# Mutations in a minibinder against a Nitrobacter citrate lyase acyl carrier protein

The starting design was a helical, 76-residue minibinder set against the strands and loops of the citrate lyase acyl carrier protein from Nitrobacter. All complex structures and effects on binding were computed rather than measured.

Target sequence: MSSWTLGARKPLQGDGLEIDITIDGGDPLTLDTLEAETLEAGLGKALAGIDNASGRISCVNAATQIIVAVDKVTVASLRYEKAERLRGHLKELLAGKGTEFSDSGAVEDQPHTSVP

Starting design: SSEEVERKVEEIFKKYSPEDFENYPEEVAKAIKEMAREAGELGQDVKNLAFYLIAIRMLQKGDFETIQKLKKLIFQ

Structure prediction before any mutation:
Amino acid sequence: MSSWTLGARKPLQGDGLEIDITIDGGDPLTLDTLEAETLEAGLGKALAGIDNASGRISCVNAATQIIVAVDKVTVASLRYEKAERLRGHLKELLAGKGTEFSDSGAVEDQPHTSVP
Amino acid sequence: SSEEVERKVEEIFKKYSPEDFENYPEEVAKAIKEMAREAGELGQDVKNLAFYLIAIRMLQKGDFETIQKLKKLIFQ
């Protein structure tokens, strides 16, 4: 079972939003705003049982989990609960509500709050 | 156990290649369903894991048609 983190980056000056997703602590995969919107919509369709591909993003409902692929490379395999949380946090990042989210295999997920 | 499921699914992948998923989806699905029946209580796990691994391979090829066809044949 995969874990993931989401981070949004916005330069101090400039347009646009970049969303980094990491899987199991690997190298970040960066999506621009349109790609992140595509992923959010694609997760929704796959959770409803509709496999889909648009642009770089593919989402497949594989019975107990959602497969997410970027550029035809599987980057995540998420149980429905985690896929729904990823989708929800993508919506929040796209709406400017927060800058970082994560999900692990642990029962409790706590946001990173420390910049000590 | 997950090890038993993995061994069952491995048998399918020893017998069938990615070309077989595209060219003979009915035979592949039938083999998966027979293996699932043999696994008893673990049958659904066998179907799920086999389809998952096939889907990853077919996504690498961009072959959504095969994914959707096998999903329907395996899970009806």

On binder helix 4, Phe51 rested on target Ala62, Tyr52 lay across target Gln65, Ile67 and Ser77, and Leu59 met target Val60 and Ile67. Binder helix 5 placed Phe64 near target Ala53, Ile67 on target Val60, Lys71 beside target Asp51 and Phe75 on target Ala63.

Each design was compared with the reference, the best design up to that point. Mutated residues always belong to the binder.

## 1. Y52E, L59E, F64M and K71D

Tyr52 had hydrogen-bonded to target Ser77, while Leu59 and Phe64 flanked target Val60. Lys71 had formed a salt bridge with target Asp51 and a hydrogen bond to the target's Asn61 backbone. The mutations were predicted to hurt binding severely, and no reliable pose emerged. Carboxylates facing hydrophobic surface and target Asp51 were plausible causes, although their effects could not be separated.

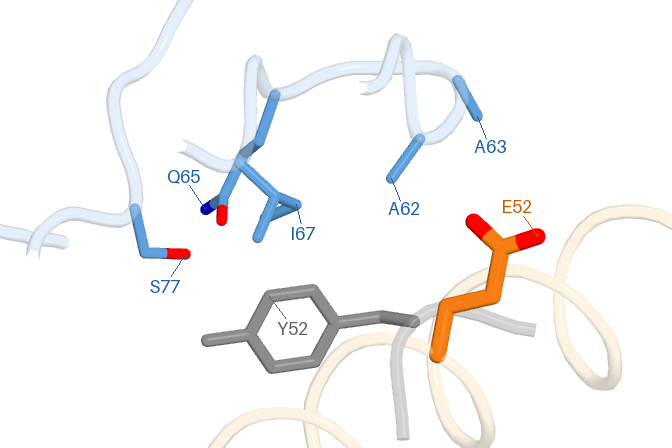
Y52E near target Gln65, Ile67 and Ser77, with the old side chain gray, the new one orange and target residues blue. Only one of the repeated predictions is pictured each time, with dashes for its possible hydrogen bonds; the text follows the consensus of the predictions, so the two can differ.

## 2. I56A

Ile56, on helix 4, had only grazed target Ile67 and Thr74. With I56A, the binder was predicted to hold the target less firmly. Alanine kept the same faint contacts, so they offered no explanation.

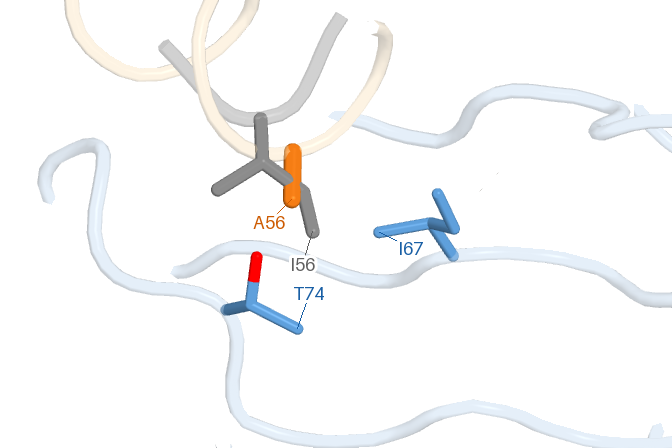
I56A beside target Ile67 and Thr74.

## 3. L59W

Leu59 had sat against target Val60 and Ile67, both in strands. In the prediction, L59W seemed to hurt binding badly. The binder could not be placed with confidence, suggesting that a rigid indole was too large for this hydrophobic patch.

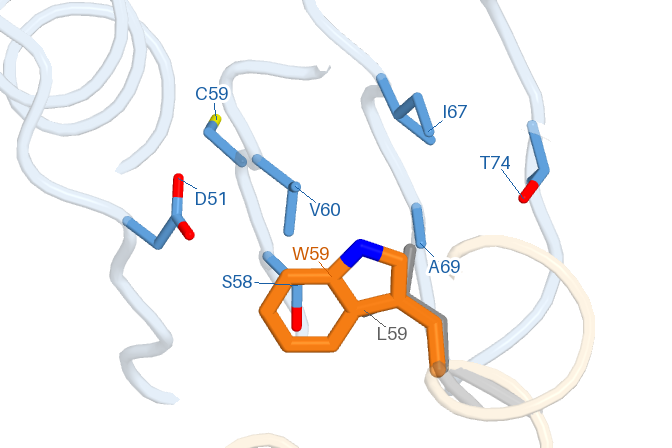
L59W laid onto the earlier design's pose, near target Val60, Ile67 and Ala69.

## 4. F64M

Phe64 had covered target Asp51, Asn52, Ala53, Ser58 and Val60. Applied to this binder, F64M was predicted to be beneficial, and the design became the reference. Methionine kept all those contacts except target Ser58, and binder Leu59 now also reached target Ala69. A flexible, unbranched side chain may have let the helices settle more closely than the ring allowed.

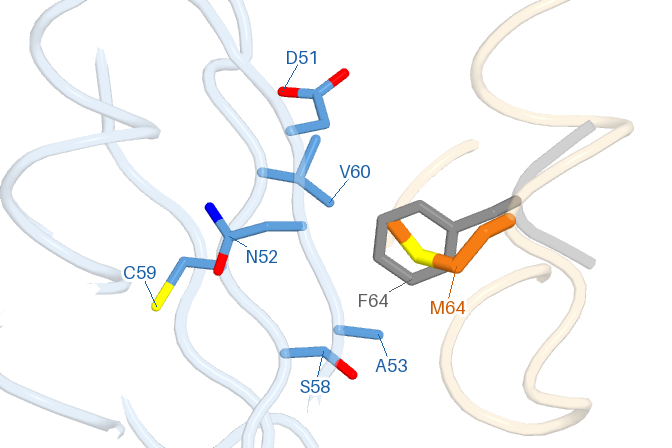
F64M among target Asp51, Asn52, Ala53, Ser58 and Val60.

## 5. I56Y

In the new reference, Ile56 still lay at the fringe of target Ile67 and Thr74. I56Y was predicted to weaken binding. Tyrosine leaned on target Thr74, and binder Asn48 gained contact with target Thr64. Since both a smaller and a larger residue fared worse, isoleucine's particular shape may have mattered.

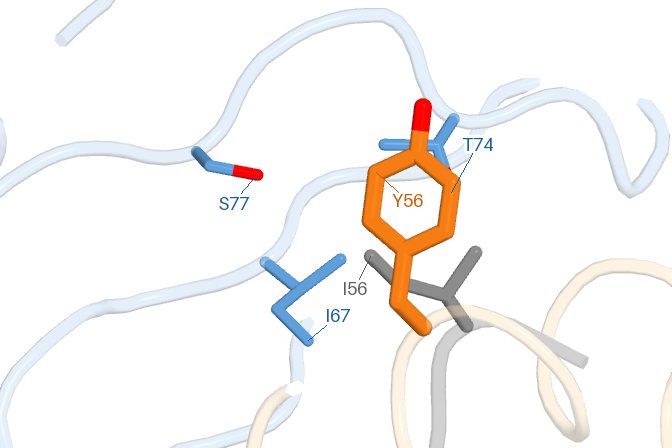
I56Y near target Ile67, Thr74 and Ser77.

## 6. Y52L, K61L, I67M and K71Y

Tyr52 had contacted target Ala62, Ile67 and Ser77, and Lys61 had brushed target Lys72. Binder Ile67 had rested on target Val60, and Lys71 had paired with target Asp51. With these mutations, the modelled hold on the target was far weaker. No dependable pose was found. Losing the tyrosine hydroxyl and the Lys71 charge together may have left too few polar anchors.

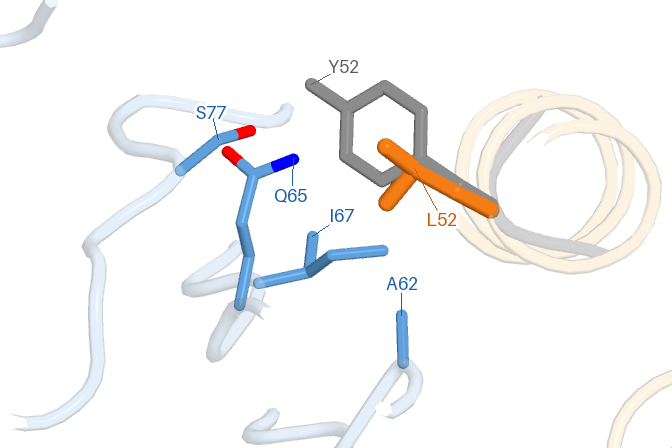
Y52L laid onto the earlier design's pose, near target Ala62, Gln65, Ile67 and Ser77.

## 7. F51Y, Y52S, Q60H and K71S

Phe51 had rested on target Ala62 and Gln60 had skimmed target Lys72, while Tyr52 and Lys71 bonded to target Ser77 and Asp51, respectively. The combination appeared to hurt predicted binding greatly.

The binder shifted, with its Tyr51, His60 and Asn48 hydrogen-bonding to target Asp51, Ser58 and Thr64, respectively. However, binder Ser52 retained only target Ile67, binder Ser71 had no stable partner, and binder Leu59 left its patch. The new bonds apparently did not compensate for the lost anchors and packing.

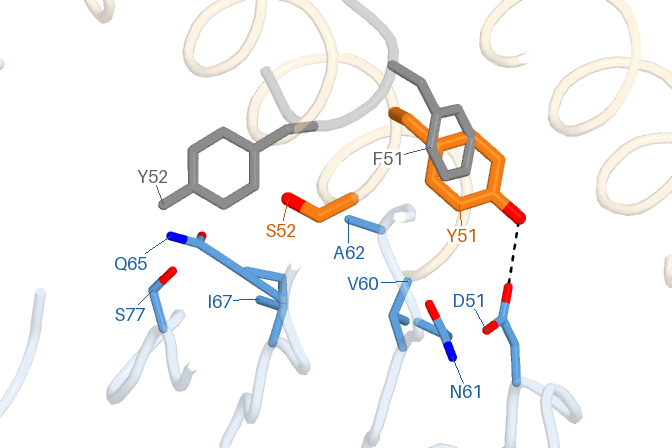
F51Y and Y52S with target Asp51, Val60, Ala62, Ile67 and Ser77.

## 8. L59D

Leu59 had contacted target Val60, Ile67 and Ala69. L59D was predicted to be highly detrimental to binding. Aspartate hydrogen-bonded to target Ser58 but abandoned the hydrophobic patch, and binder Met64 lost target Asp51, Asn52 and Ala53. A short, charged side chain probably could not replace the nonpolar packing that supported this region.

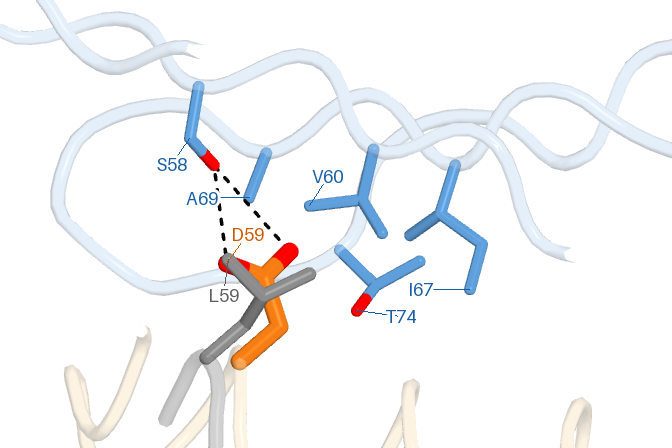
L59D near target Ser58, Val60, Ile67 and Ala69.

## 9. A55S, I56N, M64G and Q68L

Ala55 and Ile56 had lightly touched target Ile67. Met64 had spanned target Asp51 to Ala53 and Val60, and Gln68 had hydrogen-bonded to target Asp51. The mutations were predicted to weaken binding sharply, leaving no trustworthy pose. Glycine removed a packing side chain and may have destabilized helix 5, but the other mutations could also have contributed.

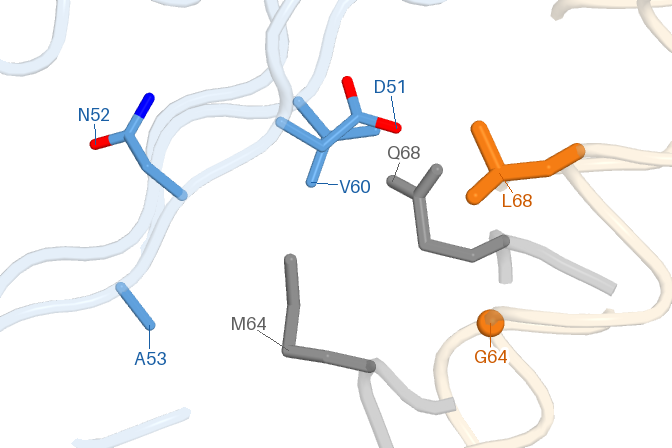
M64G and Q68L near target Asp51, Asn52, Ala53 and Val60.

## 10. G62W

Gly62, in the loop between helices 4 and 5, had made marginal contact with target Lys72. With G62W, the binder was expected to hold the target much less firmly. Tryptophan pressed against target Ser58 and Lys72, while binder Met64 lost target Ala53. The turn may have needed glycine's backbone freedom or small size.

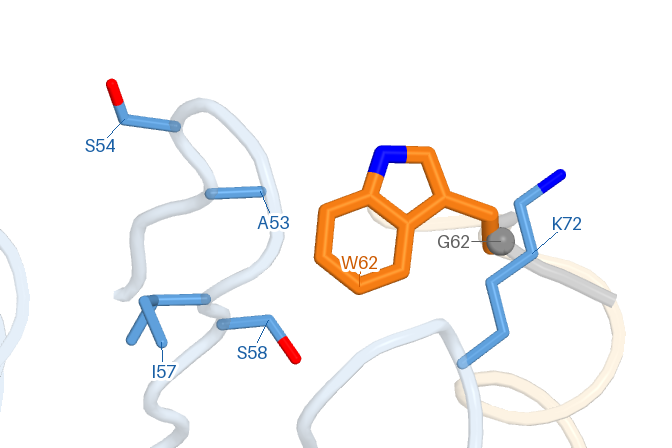
G62W near target Ala53, Ser58 and Lys72.

## 11. G62Q

The same loop glycine, close to target Lys72, was replaced with glutamine. G62Q seemed to hurt computed binding, though less than tryptophan had. Glutamine lay against target Lys72, and no other contacts were lost. This was consistent with a turn that preferred glycine and tolerated bulk especially poorly.

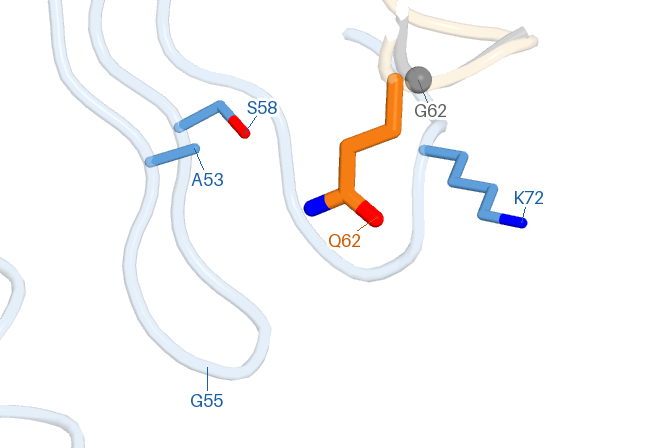
G62Q near target Ala53, Ser58 and Lys72.

## 12. Q68L

Gln68, on helix 5, had touched and hydrogen-bonded to target Asp51. Applied alone, Q68L was predicted to be detrimental. Leucine still contacted target Asp51, and binder Phe51 gained target Val60, but binder Met64 lost target Asp51, Asn52 and Ala53. A nonpolar group beside the carboxylate may have disturbed the neighboring packing.

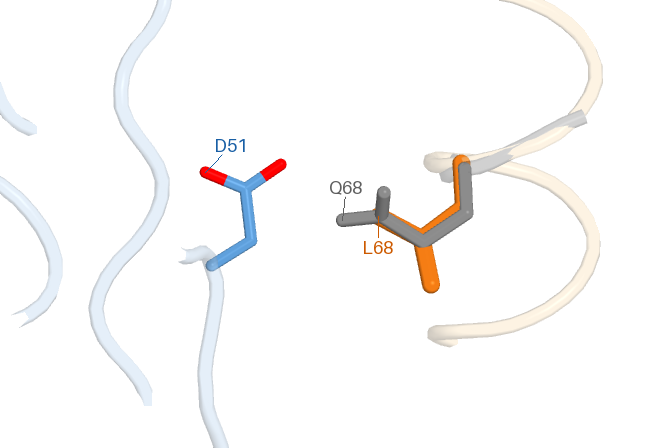
Q68L beside target Asp51.

## 13. Q60D

Gln60, near the end of helix 4, had only brushed target Lys72. Q60D was predicted to hurt binding severely. Aspartate made the same faint contact and formed no salt bridge, so the contacts did not explain the loss. Its low helix propensity was one possible factor.

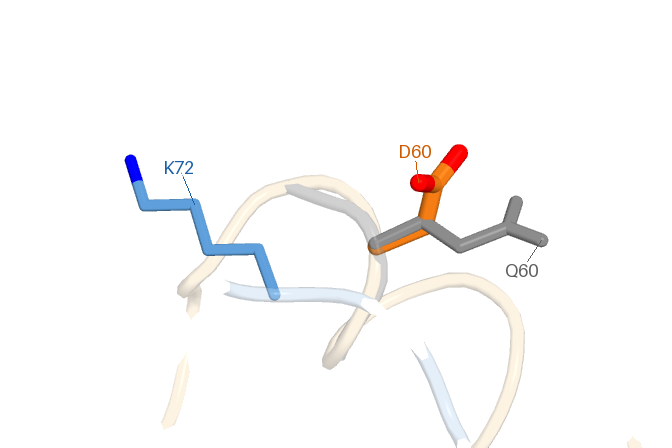
Q60D beside target Lys72.

## 14. F51D, L59M, M64I and I67L

Phe51 had rested on target Ala62, while binder Leu59, Met64 and Ile67 surrounded target Val60. With these mutations, the predicted hold on the target was far weaker.

Binder Asp51 hydrogen-bonded to the target's Ala63 backbone, binder Met59 spread to target Ser58 and Val68, and binder Leu67 stayed on target Val60. Binder Ile64, however, retained only target Asp51. Its shorter reach or the loss of the Phe51 ring may have outweighed the gains.

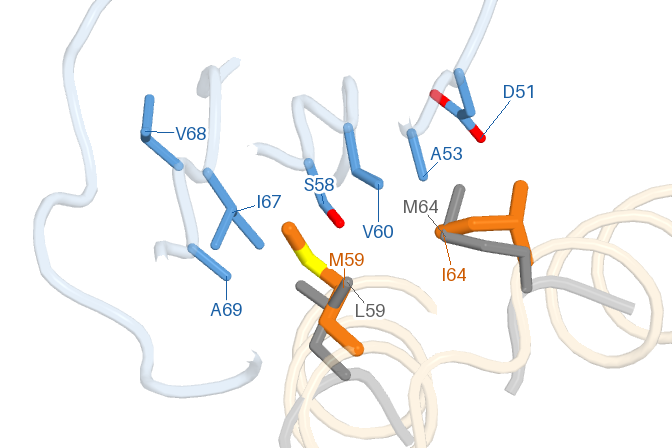
L59M and M64I with target Asp51, Ala53, Ser58, Val60, Ile67 and Ala69.

## 15. Q68D

Gln68 had hydrogen-bonded to target Asp51. In the prediction, Q68D seemed not to matter for binding, and the reference was retained. Aspartate made no lasting target contact. The hydrogen bond therefore appeared dispensable, and leucine's earlier penalty more likely reflected disturbed packing at binder Met64.

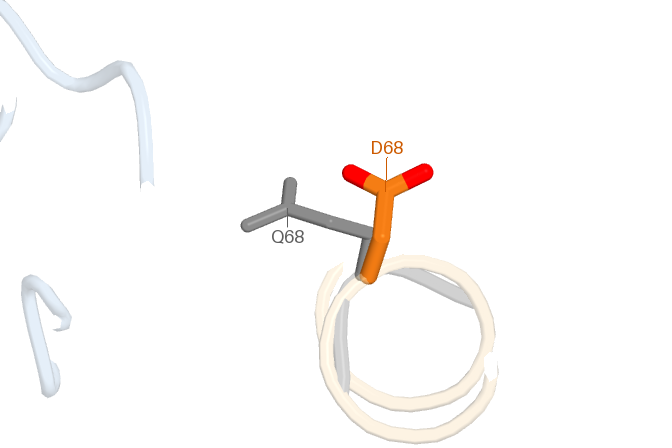
Q68D with the old binder laid onto the new pose and no target residue close enough to be drawn.

## 16. Y52F, L59I, K61F and M64Q

Tyr52 had hydrogen-bonded to target Ser77, Leu59 and Met64 had flanked target Val60, and Lys61 had grazed target Lys72. Together, the mutations were predicted to be detrimental.

Binder Phe52 kept ring contacts without the hydrogen bond, and binder Ile59 exchanged target Ala69 for Lys72. Binder Phe61 found no steady partner, Gln64 made only faint contacts, and Gln68 lost target Asp51. The missing hydroxyl and looser packing at binder position 64 were plausible causes.

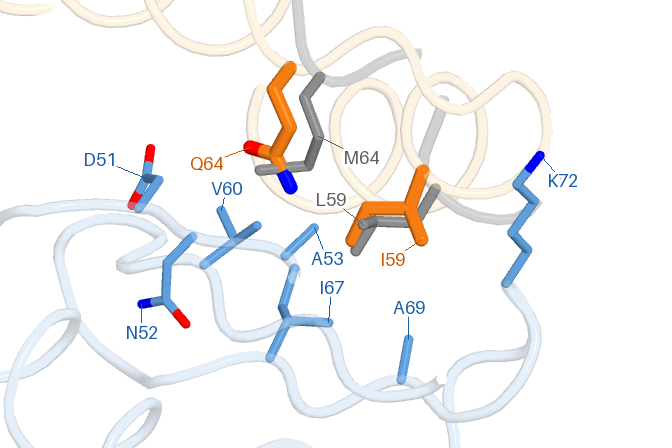
L59I and M64Q near target Asp51, Ala53, Val60, Ile67, Ala69 and Lys72.

## 17. M35K, L59I, Q68R and F75L

Neither Met35, on helix 3, nor Phe75 had steady target contact in the reference. Leu59 had met target Val60, Ile67 and Ala69, and Gln68 had bonded to target Asp51. The mutations were predicted to help binding, and this design became the reference.

Binder Ile59 contacted target Val60, Ile67 and Lys72, and binder Arg68 hydrogen-bonded to the target's Asp51 backbone. Binder Leu75 skimmed target Ala63, while binder Lys35 stayed off the interface. The new packing and backbone bond may have contributed, but no mutation was isolated, and L59I had also appeared in the less favorable design 16.

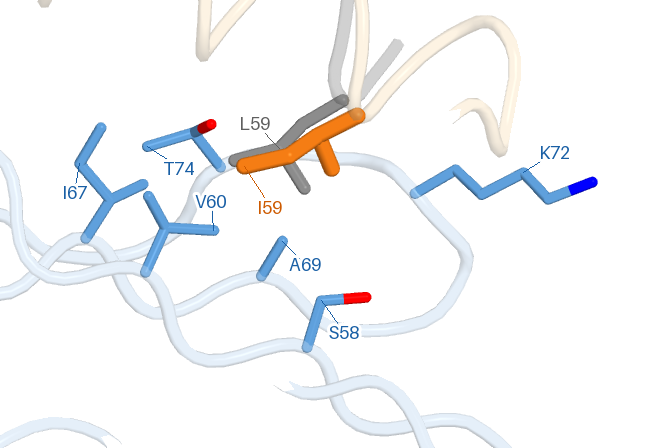
L59I among target Val60, Ile67, Ala69 and Lys72.

## 18. I59L, D63N, R68Q and K71R

Ile59 had reached target Lys72, and loop residue Asp63 had no stable target partner. Arg68 and Lys71 had both engaged target Asp51. With these mutations, the binder was predicted to hold the target less firmly.

Binder Leu59 returned to target Ala69, Gln68 merely grazed target Asp51, and Asn63 made no steady contact. Binder Arg71 preserved the salt bridge and the bond to the target's Asn61 backbone. The reversions at binder positions 59 and 68 may explain the decline, although D63N and K71R could not be excluded.

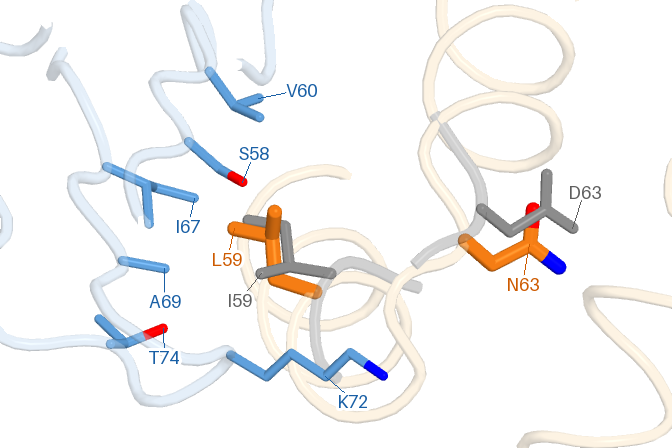
I59L and D63N, with target Val60, Ile67, Ala69 and Lys72.

## Final design and what the predictions favored

Design 17 was best overall, carrying F64M together with M35K, L59I, Q68R and F75L. Its interface was modelled with confidence, and its predicted binding was far better than that of the starting design.

Final design: SSEEVERKVEEIFKKYSPEDFENYPEEVAKAIKEKAREAGELGQDVKNLAFYLIAIRMIQKGDMETIRKLKKLILQ

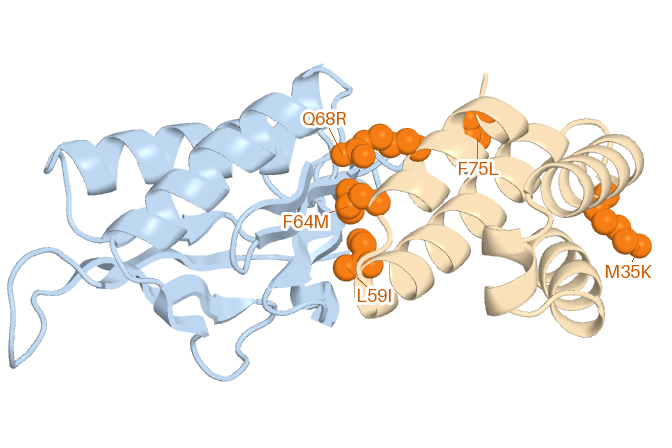
The final complex, with the target pale blue, the binder pale orange and side chains that differ from the start as orange spheres.

The predictions favored a hydrophobic center over target Val60 and Ile67. It was formed by a medium-sized aliphatic residue, isoleucine or leucine, at binder position 59, a flexible methionine at 64 and isoleucine at 67. Binder Phe51 covered target Ala62.

Polar anchors flanked this center. Binder Tyr52 bonded to target Ser77, and a positive side chain at binder position 71 engaged target Asp51 and the Asn61 backbone, although both were tested only in combinations. Binder position 68 accepted polar residues, with arginine in the best design.

The predictions argued against aspartate or tryptophan at binder position 59, leucine at 68 and aspartate at 60. They also favored keeping binder Ile56 and Gly62 despite their sparse contacts. Added contacts did not make a design better when they came at the expense of the central packing.